# A nanobody against a bacterial aspartyl/asparaginyl beta-hydroxylase domain protein

The nanobody covers a patch of largely nonpolar strands bordered by loops and helical residues. This surface belongs to a bacterial aspartyl/asparaginyl beta-hydroxylase domain-containing protein, and the sequence shown may be just one domain of it.

Target: MAGAGVNPAPFHDPARFPFVAELERHWQEIYAEFLAVQDALGDYVEAQLYDHGWQVFGLWNLPHREPLTEGVLRCPRTAALVEHLLPGHGAVAFSVLQPGARIKPHQGKAGPYLRCHLALEVPPGDCAIRVAAETRGWQEGRALVLDDRLEHEAWNLAAARRVVLLLDFIA

Starting nanobody: EVQLVESGGGQVETGGSLRLSCQASGSTIELYAFAWFRQRPGKEREFVATISSEDGSTTYGSSVKGRFTISRDNAKSTVYLQMNSLKPEDTAVYYCYADYLFHDSWGQGTQVTVSS

Computed backbone of the complex, before any changes:
């Protein structure tokens, strides 16, 4: 039996990461900026990964934390907060699942990053993410920390959209 | 899904030049950031250069800055790496890389060998 340090952890306790509490404290400010840019959402480009209704608005891309100019300019408080809290962050984007959307099972990028989802809108009903054998829903204003390198999928079978701020970070 | 095919690798003498090409195929490739990485013998894969999807701005690893130039031609779906003043320590497999937010793609790699 392998020790705890070699076993994957699909989800991590958010309290283990000091930035999470501060991110959560500002969630309504982040949400206000999402609302100001929601007309600029676009379908995620990797269409093979989902059936429909996965939309995004990016602030930073990898491999070199490249700022996406419209995102950082139109979301200045979110951008400043992320740079302050996580100078070594990876990709940062708003991620939206429309009603009925499903992200198919897949593995994310290799590398040193964990993924944080700060929930901004969470509909009542069947809306969740599975990572390996574990499934979690979101709670508005609270974050999940997950390992997207493991097989994962997500769905929104509820009647309203689900919105998160997604950010990659090095633990 | 973006597919990446590198070409232009080979053997060259110290001080010489090579130009690598990466043909990208797939929809909406203009949204991707492109990069080159390399893996030298016995080393981990390392960053070489990246080029922005937005304004074509570029960033280089410290060991290649001033000698290598990344460029892209979205109309031809091609990314280039011009490598000048090559040194034996530039010998590596060079990989093309494309990334947009949550998912990335790698090429198969092309070998560059710089002889003394």
């Amino acid at each position: 039996m392998a020790g705890a340090g070699v076993n994957p952890a699909p989800f991590h306790d958010p309290a283990r990461f000091p930035f999470v509490a501060e991110l959560e404290r500002h969630w309504q400010e982040i949400y206000a900026e999402f609302l100001a840019v929601q007309d600029a959402l676009g379908d995620y480009v990797e269409a093979q990964l989902y059936d429909h209704g996965w939309q995004v608005f990016g602030l930073w891309n990898l491999p070199h934390r490249e700022p996406l100019t419209e995102g950082v300019l139109r979301c200045p408080r979110t951008a400043a907060l992320v740079e302050h809290l996580l100078p070594g962050h990876g990709a940062v984007a708003f991620s939206v699942l429309q009603p009925g959307a499903r992200i198919k099972p897949h593995q994310g990028k290799a590398g040193p990053y964990l993924r944080c989802h700060l929930a901004l809108e969470v509909p009542p009903g069947d809306c969740a993410i599975r990572v390996a054998a574990e499934t979690r829903g979101w709670q508005e204003g609270r974050a999940l920390v997950l390992d997207d390198r493991l097989e994962h999928e997500a769905w929104n079978l509820a009647a309203a959209r689900r919105v998160v701020l997604l950010l990659d970070f090095i633990a | 899904e973006v597919q990446l095919v590198e070409s232009g690798g080979g053997q060259v003498e110290t001080g010489g030049s090579l130009r690598l090409s990466c043909q990208a195929s797939g929809s909406t490739i203009e949204l991707y950031a492109f990069a080159w990485f390399r893996q030298r013998p016995g080393k981990e894969r390392e960053f070489v250069a990246t080029i922005s999807s937005e304004d074509g701005s570029t960033t280089y690893g410290s060991s290649v800055k001033g000698r290598f130039t990344i460029s892209r031609d979205n109309a031809k779906s091609t990314v280039y790496l011009q490598m000048n003043s090559l040194k034996p320590e530039d010998t590596a497999v060079y990989y093309c890389y494309a990334d947009y937010l949550f998912h990335d793609s790698w090429g198969q790699g092309t070998q560059v060998t710089v002889s003394s």

Every structure and effect described here comes from a computer model of the interface, not from measurement. Numbering runs sequentially along each chain, without an antibody numbering scheme, and CDR1 to CDR3 are the nanobody's binding loops. Swaps are always in the binder. Each mutant is built on and compared with the baseline, the leading design at that point.

## The rim near target V45, L49 and H64

What does T28K+H103Y do? In CDR1, T28 rests on target V45. In CDR3, H103 touches target E46 and L49 and hydrogen-bonds to Y44 through the backbone.

Result: The pair is predicted to be advantageous and becomes the baseline. Both positions keep their contacts, and Y103 also reaches target H106, although binder S52 and S53 lose hydrogen bonds to target E66. The longer aromatic side chain may cover more surface, but neither swap can be credited alone.

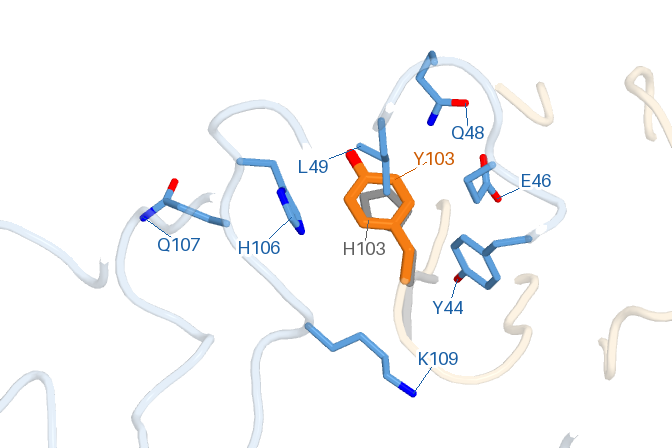
H103Y near target Y44, E46, L49 and H106, with the old side chain gray, the new one orange and target residues blue. Here and below, any dashes link polar atoms that lie close in one sampled model; only those that persist from model to model count as bonds in the text.

How does T59H fare? In the baseline, this CDR2 threonine has no consistent contact with the target.

Result: It ranks better and is carried forward. H59 lies against target H64, probably because a ring spans the gap more readily than threonine. Elsewhere, binder S52 gains contact with target E66, and binder E1 loses a backbone hydrogen bond to target Q48.

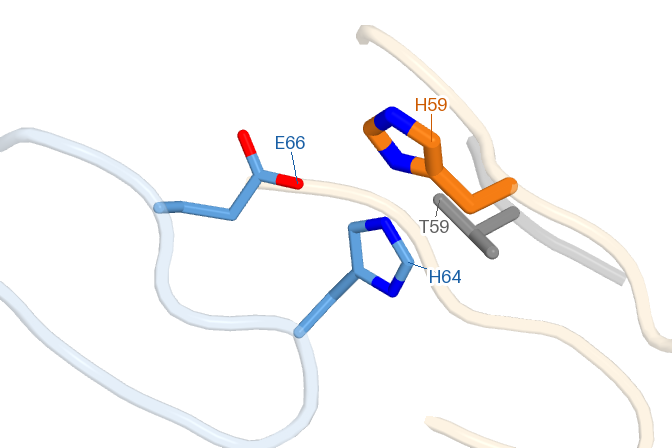
T59H beside target H64 and E66.

## The target's strands and neighboring loops

What happens with H59Y+F102L? H59 touches target H64. F102, in CDR3, sits in a pocket formed by target Y44, W54, V56, A93, R115 and L166, with a backbone hydrogen bond to Y44.

Result: The pair is predicted to be tolerated, with no gain, so the baseline stays. Y59 still meets target H64. L102 keeps the backbone bond and touches target Y44, W54 and L166, suggesting that a smaller nonpolar group can serve here.

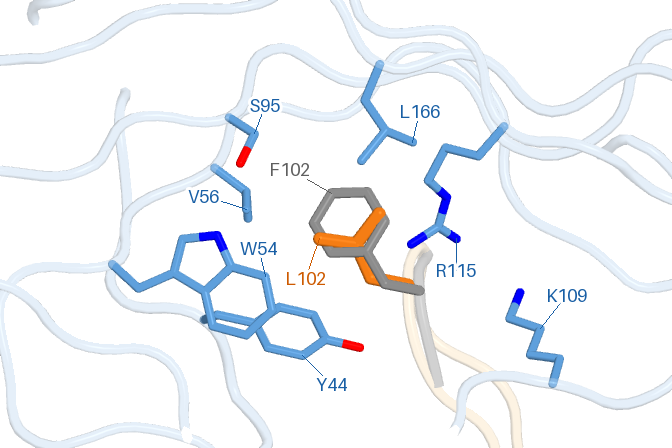
F102L among target Y44, W54, V56, R115 and L166.

What about Y32G+L101V? Y32, in CDR1, leans on target V45 and hydrogen-bonds to E46. L101, in CDR3, covers target V56, G58 and A93 and makes backbone hydrogen bonds to N61 and K109.

Result: This mutant ranks far worse and is dropped. The model cannot place it reliably, so its contacts are unknown. Both swaps shrink side chains that touch the target, and either could be responsible.

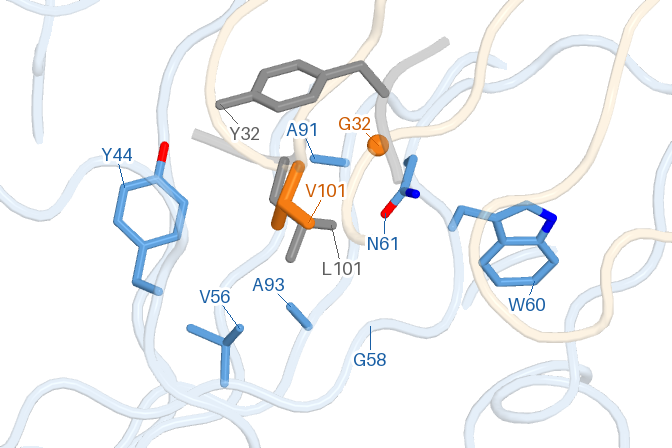
L101V, from Y32G+L101V, near target V56, G58, N61 and A93.

How does A35F+F102W compare? A35, in CDR1, only grazes target P63, while F102 occupies the pocket between target Y44 and L166.

Result: These swaps are expected to hurt badly and are not kept. F35 reaches target H64 and E66. W102 hydrogen-bonds to target D168 but loses W54 and the backbone bond to Y44, and binder Y32 loses its bond to target E46. The added bulk at either site may shift the binder out of register.

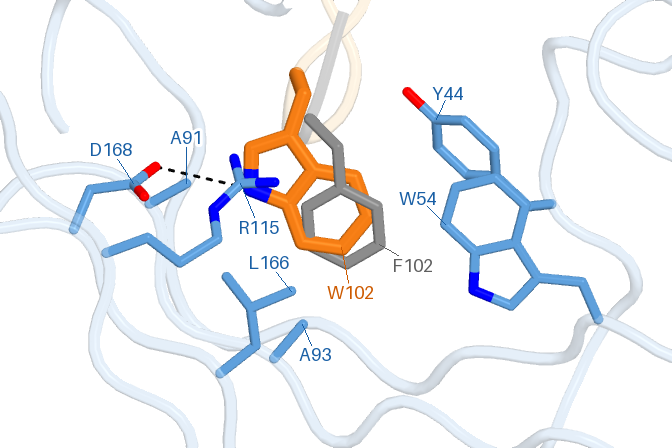
F102W among target Y44, W54, A91, L166 and D168.

What is the effect of S52G+D99E? S52, in CDR2, touches target E66. D99, in CDR3, contacts target L62, forms a salt bridge with K109 and makes a backbone hydrogen bond to N61.

Result: The pair is expected to help and becomes the baseline. E99 preserves the aspartate's contacts, G52 only brushes target H64 and E66, and binder D55 now lies near the similarly charged target E66. These contacts do not explain the gain, and either swap may contribute.

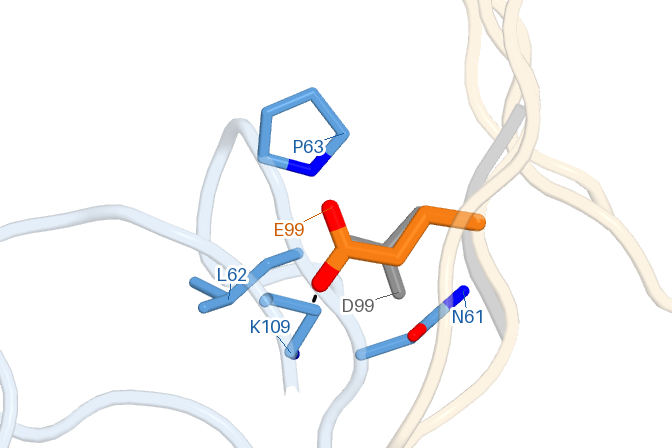
D99E near target N61, L62 and K109.

What does Y100R do? This CDR3 tyrosine lies against target Y44 and V45 and makes a backbone hydrogen bond to Y44.

Result: The swap is predicted to be damaging and is discarded. R100 retains the backbone bond and target V45 but no longer nestles against Y44. A flexible, charged chain probably suits that aromatic neighbor less well than a ring does.

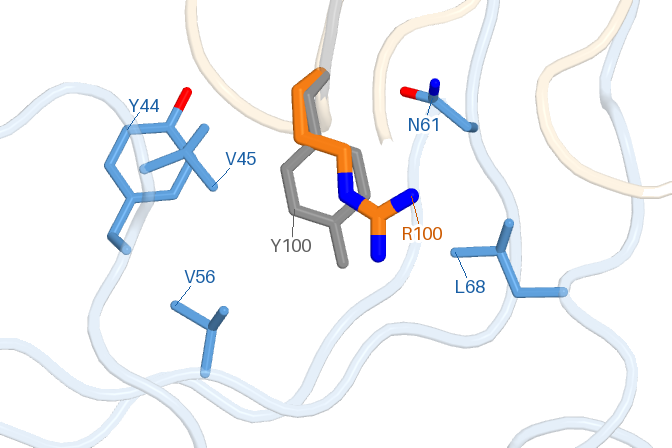
Y100R beside target Y44 and V45.

How does F102Y fare? It adds a hydroxyl to the ring that contacts target Y44, W54, V56, A93, R115 and L166.

Result: It ranks far worse, and F102 stays. Y102 hydrogen-bonds to target H106 and H152 and touches L49, but leaves V56 and A93. L102 also lacks those last contacts in a tolerated mutant, so the likelier problem is extra length and polarity in a mostly nonpolar pocket.

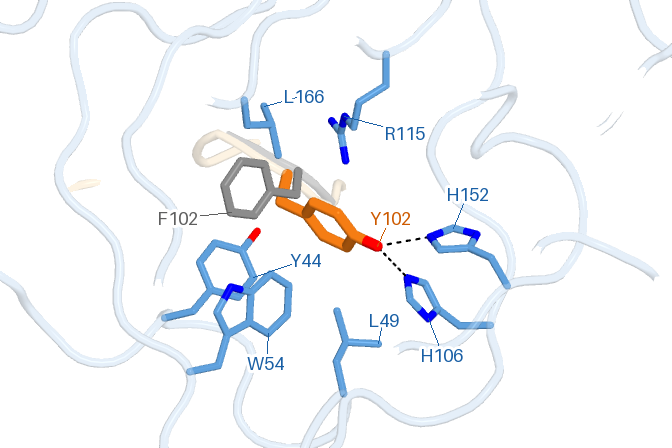
F102Y among target Y44, L49, W54, H106 and H152.

What happens with E99Y? The glutamate touches target L62, pairs with the charge of K109 and bonds to N61 through the backbone.

Result: The ranking is essentially unchanged, and E99 is retained. Y99 keeps the bond to target N61 and touches L62 and K109, but the salt bridge disappears, as does binder L101's bond to K109. New hydrogen bonds from binder V2 and S105 to target E46, and from binder D104 to target A110, may compensate.

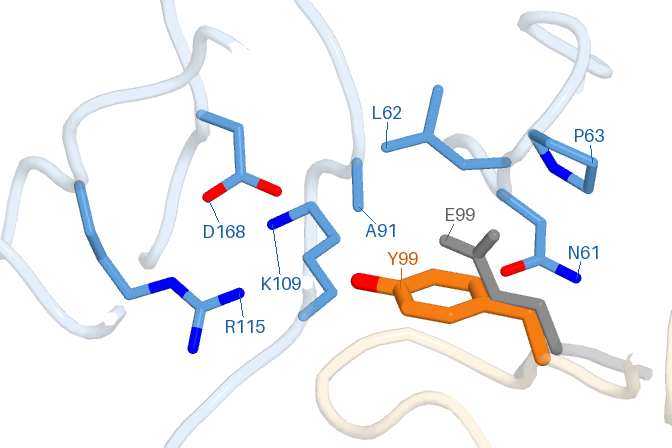
E99Y near target N61, L62 and K109.

## The target's H64 to T69 stretch and other edge contacts

What about E54N+H59T? E54, in CDR2, touches target L68 and hydrogen-bonds to both the backbone and side chain of T69. It also makes a backbone bond to target E66, despite their like charges. H59 rests on target H64.

Result: The mutant ranks worse and is set aside. N54 bonds to target E66, P67 and T69 but loses L68 and the T69 backbone, while T59 still touches H64. Shorter reach at position 54 may matter, though undoing the favorable T59H swap could account for the drop by itself.

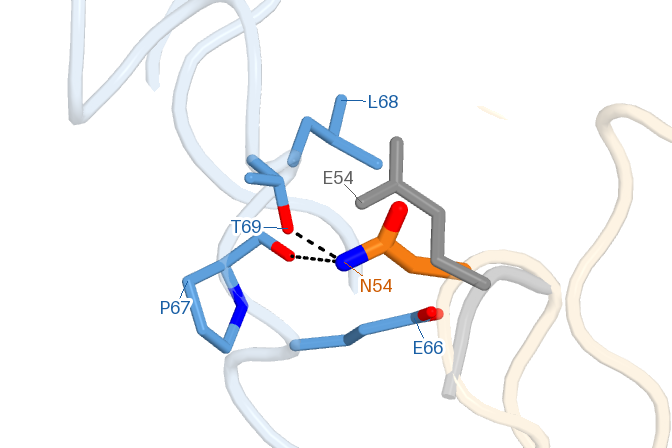
E54N beside target E66, P67, L68 and T69.

How does T50I+Y103Q compare? T50, in CDR2, contacts target H64. Y103 touches target E46, L49 and H106, with a backbone bond to Y44.

Result: The pair is predicted to be severely damaging and is not kept. I50 adds contact with target L62. Q103 bonds to the backbone of target Q107 but misses H106, and binder E99 loses its bond to target N61. Crowding at position 50 and the missing ring at 103 are both plausible causes.

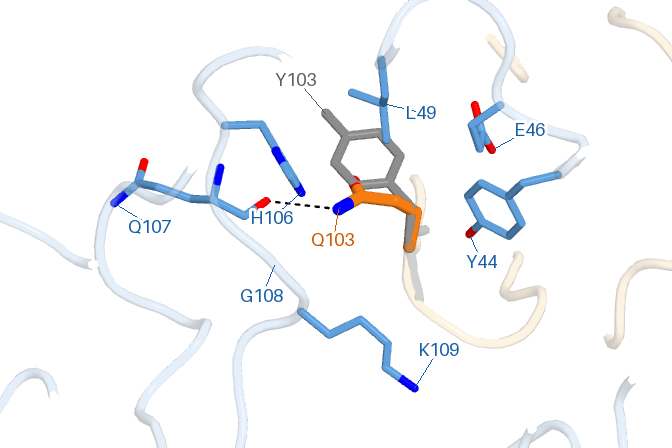
Y103Q near target Y44, E46, L49, H106 and Q107.

What does Y32S+S57F do? Y32 contacts target V45 and bonds to E46, while S57, in CDR2, hydrogen-bonds to target H64.

Result: It ranks far worse and is dropped. No dependable binding arrangement emerges from the model. Serine may be too short to replace the tyrosine, and phenylalanine has no hydroxyl to offer target H64, but the effects cannot be separated.

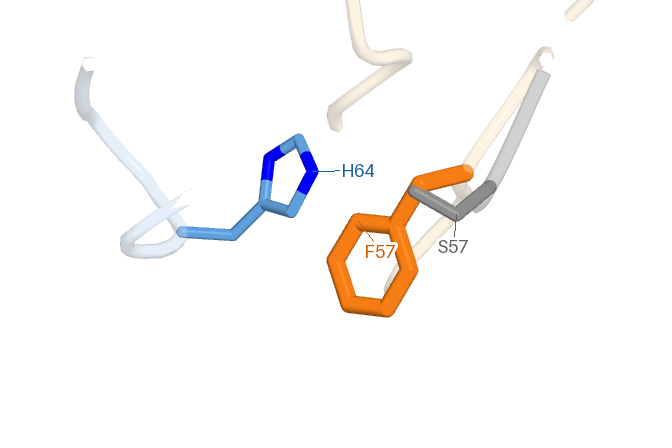
S57F near target H64, with the mutant laid onto the earlier design's pose.

What is the effect of S53H+E99Y? S53, in CDR2, hydrogen-bonds to target E66 through both backbone and side chain. E99 contacts target N61, L62 and K109.

Result: The combination is expected to hurt greatly, so the baseline stands. H53 touches target L68 but keeps only the backbone bond to E66, and Y99 again lacks the salt bridge. Since E99Y alone is tolerated, suspicion falls on S53H or its pairing with Y99.

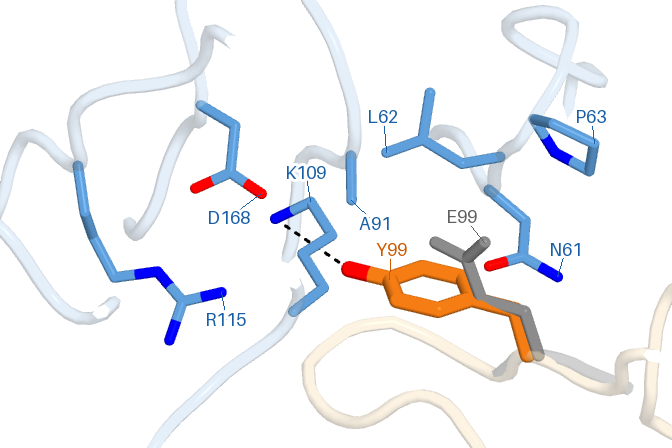
E99Y, from S53H+E99Y, near target N61, L62 and K109.

How does E54K+D104Q fare? E54 contacts target E66, L68 and T69, and D104, in CDR3, lies against target K109.

Result: This mutant ranks far worse and is discarded, with a pose too uncertain to read. Lysine might seem a good partner for target E66, but it cannot accept hydrogen bonds from T69 as glutamate can. Removing a negative charge beside target K109 may also be costly.

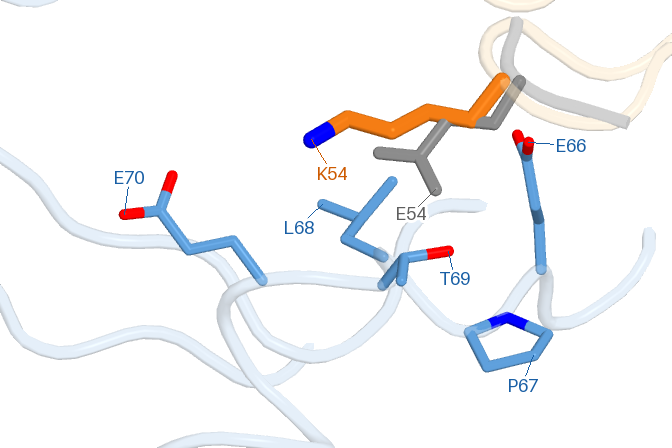
E54K near target E66, L68 and T69, with the mutant laid onto the earlier design's pose.

## Around target Y44, V45 and E46

What happens with Y32F? It removes only the hydroxyl from the tyrosine that touches target V45 and bonds to E46.

Result: The swap is predicted to be highly damaging, and Y32 stays. F32 still touches target V45, but the E46 bond is gone and binder Y103 loses target L49 and H106. The hydroxyl may help hold this side of the interface in place.

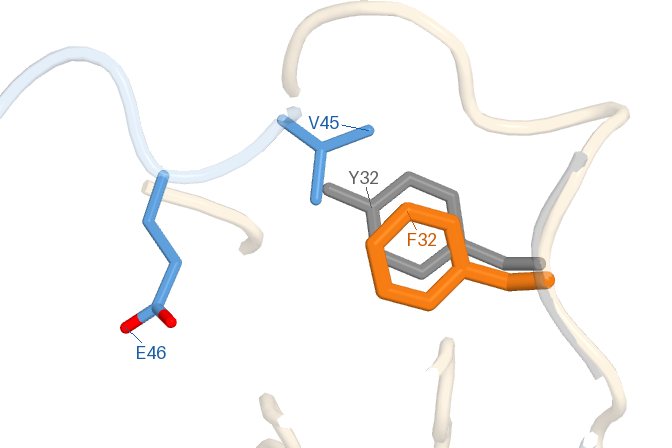
Y32F beside target V45 and E46.

What about S105R? This CDR3 serine makes only glancing contact with target E46.

Result: It is predicted to be tolerated but no better, and is not adopted. R105 forms a salt bridge with target E46 and a hydrogen bond to Q48. At the interface's edge, such bonds may barely repay the cost of displacing water and restraining arginine.

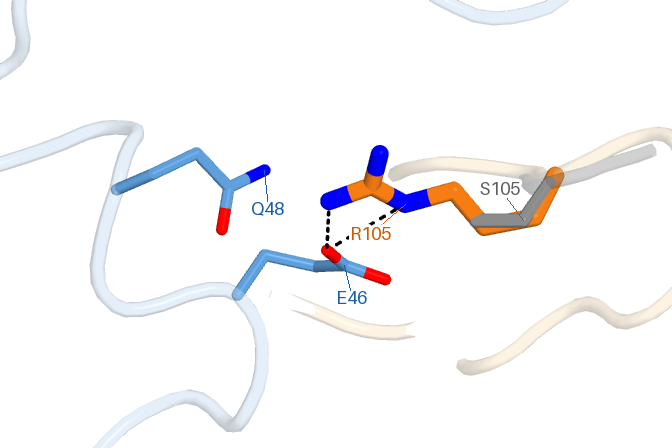
S105R beside target E46 and Q48.

How does Y32V+Y103V compare? Y32 engages target V45 and E46, and Y103 contacts target Y44, E46, L49 and H106.

Result: The pair ranks worse and is not kept. V32 has no lasting target contact, and V103 misses target H106. The drop is milder than for Y32F, although valine also lacks the hydroxyl. New hydrogen bonds from binder V2 to target E46 and binder S27 to target V45 may soften the loss.

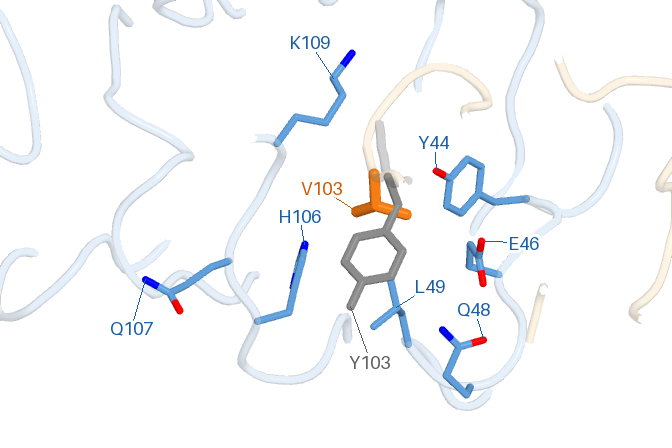
Y103V near target Y44, E46, L49 and H106.

What does Y100V+F102W do? Y100 lies against target Y44 and V45, F102 fills the neighboring pocket, and both make backbone bonds to Y44.

Result: These swaps are expected to hurt considerably and are dropped. Both backbone bonds vanish, V100 touches only target V45, and W102 loses V56 and A93. Both mutants carrying W102 lose its bond to target Y44, hinting at a poor fit, though tryptophan is never tested alone.

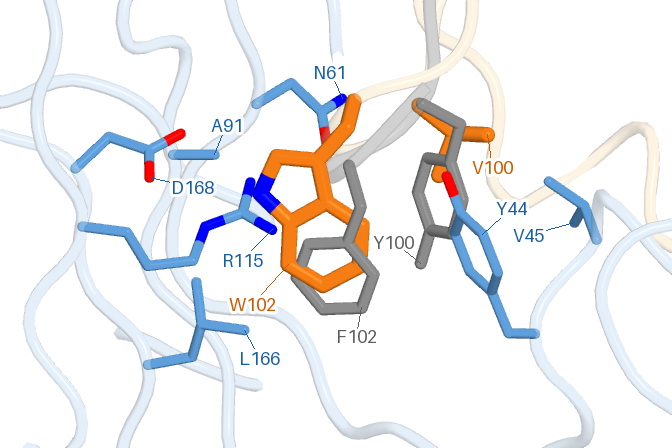
F102W, from Y100V+F102W, near target Y44, R115 and L166.

## The whole interface

The best design carries T28K+S52G+T59H+D99E+H103Y. It ranks far better than the start, and its interface is predicted with confidence.

Final nanobody: EVQLVESGGGQVETGGSLRLSCQASGSKIELYAFAWFRQRPGKEREFVATIGSEDGSTHYGSSVKGRFTISRDNAKSTVYLQMNSLKPEDTAVYYCYAEYLFYDSWGQGTQVTVSS

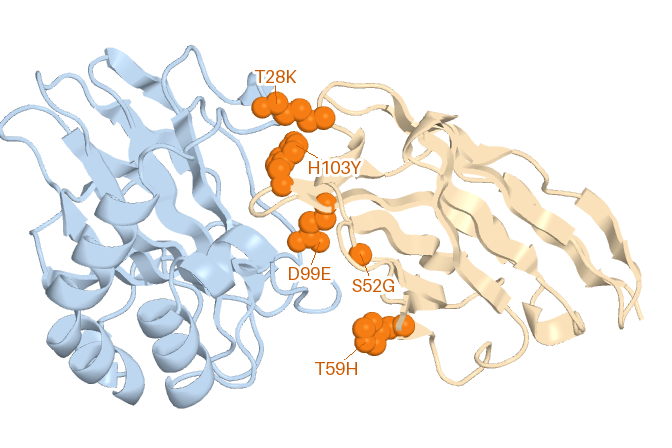
The final complex, with the target pale blue, the binder pale orange and side chains that differ from the start as orange spheres.

The predictions favor a CDR3 that hydrogen-bonds through its backbone to target Y44, N61 and K109 and lays nonpolar side chains on the strands. Binder position 102 suits phenylalanine, with leucine tolerated in a paired swap. Tyrosine is favored at 100, against target Y44, and at 32, where it bonds to target E46. L101 and Y103 also belong to the favored arrangement, though the evidence for each comes from paired swaps. Position 99 accepts glutamate or tyrosine, so its salt bridge appears dispensable.

In CDR2, the predictions favor a ring such as histidine at 59, against target H64. Less certainly, they favor small hydroxyl-bearing residues at 53 and 57 and a glutamate at 54 that reaches target T69.

They argue against larger or more polar rings at 102, removing the hydroxyl at 32 and placing arginine at 100. Extra polar contacts alone are a poor guide: those of Y102 accompany a large predicted loss, and those of R105 bring no predicted gain.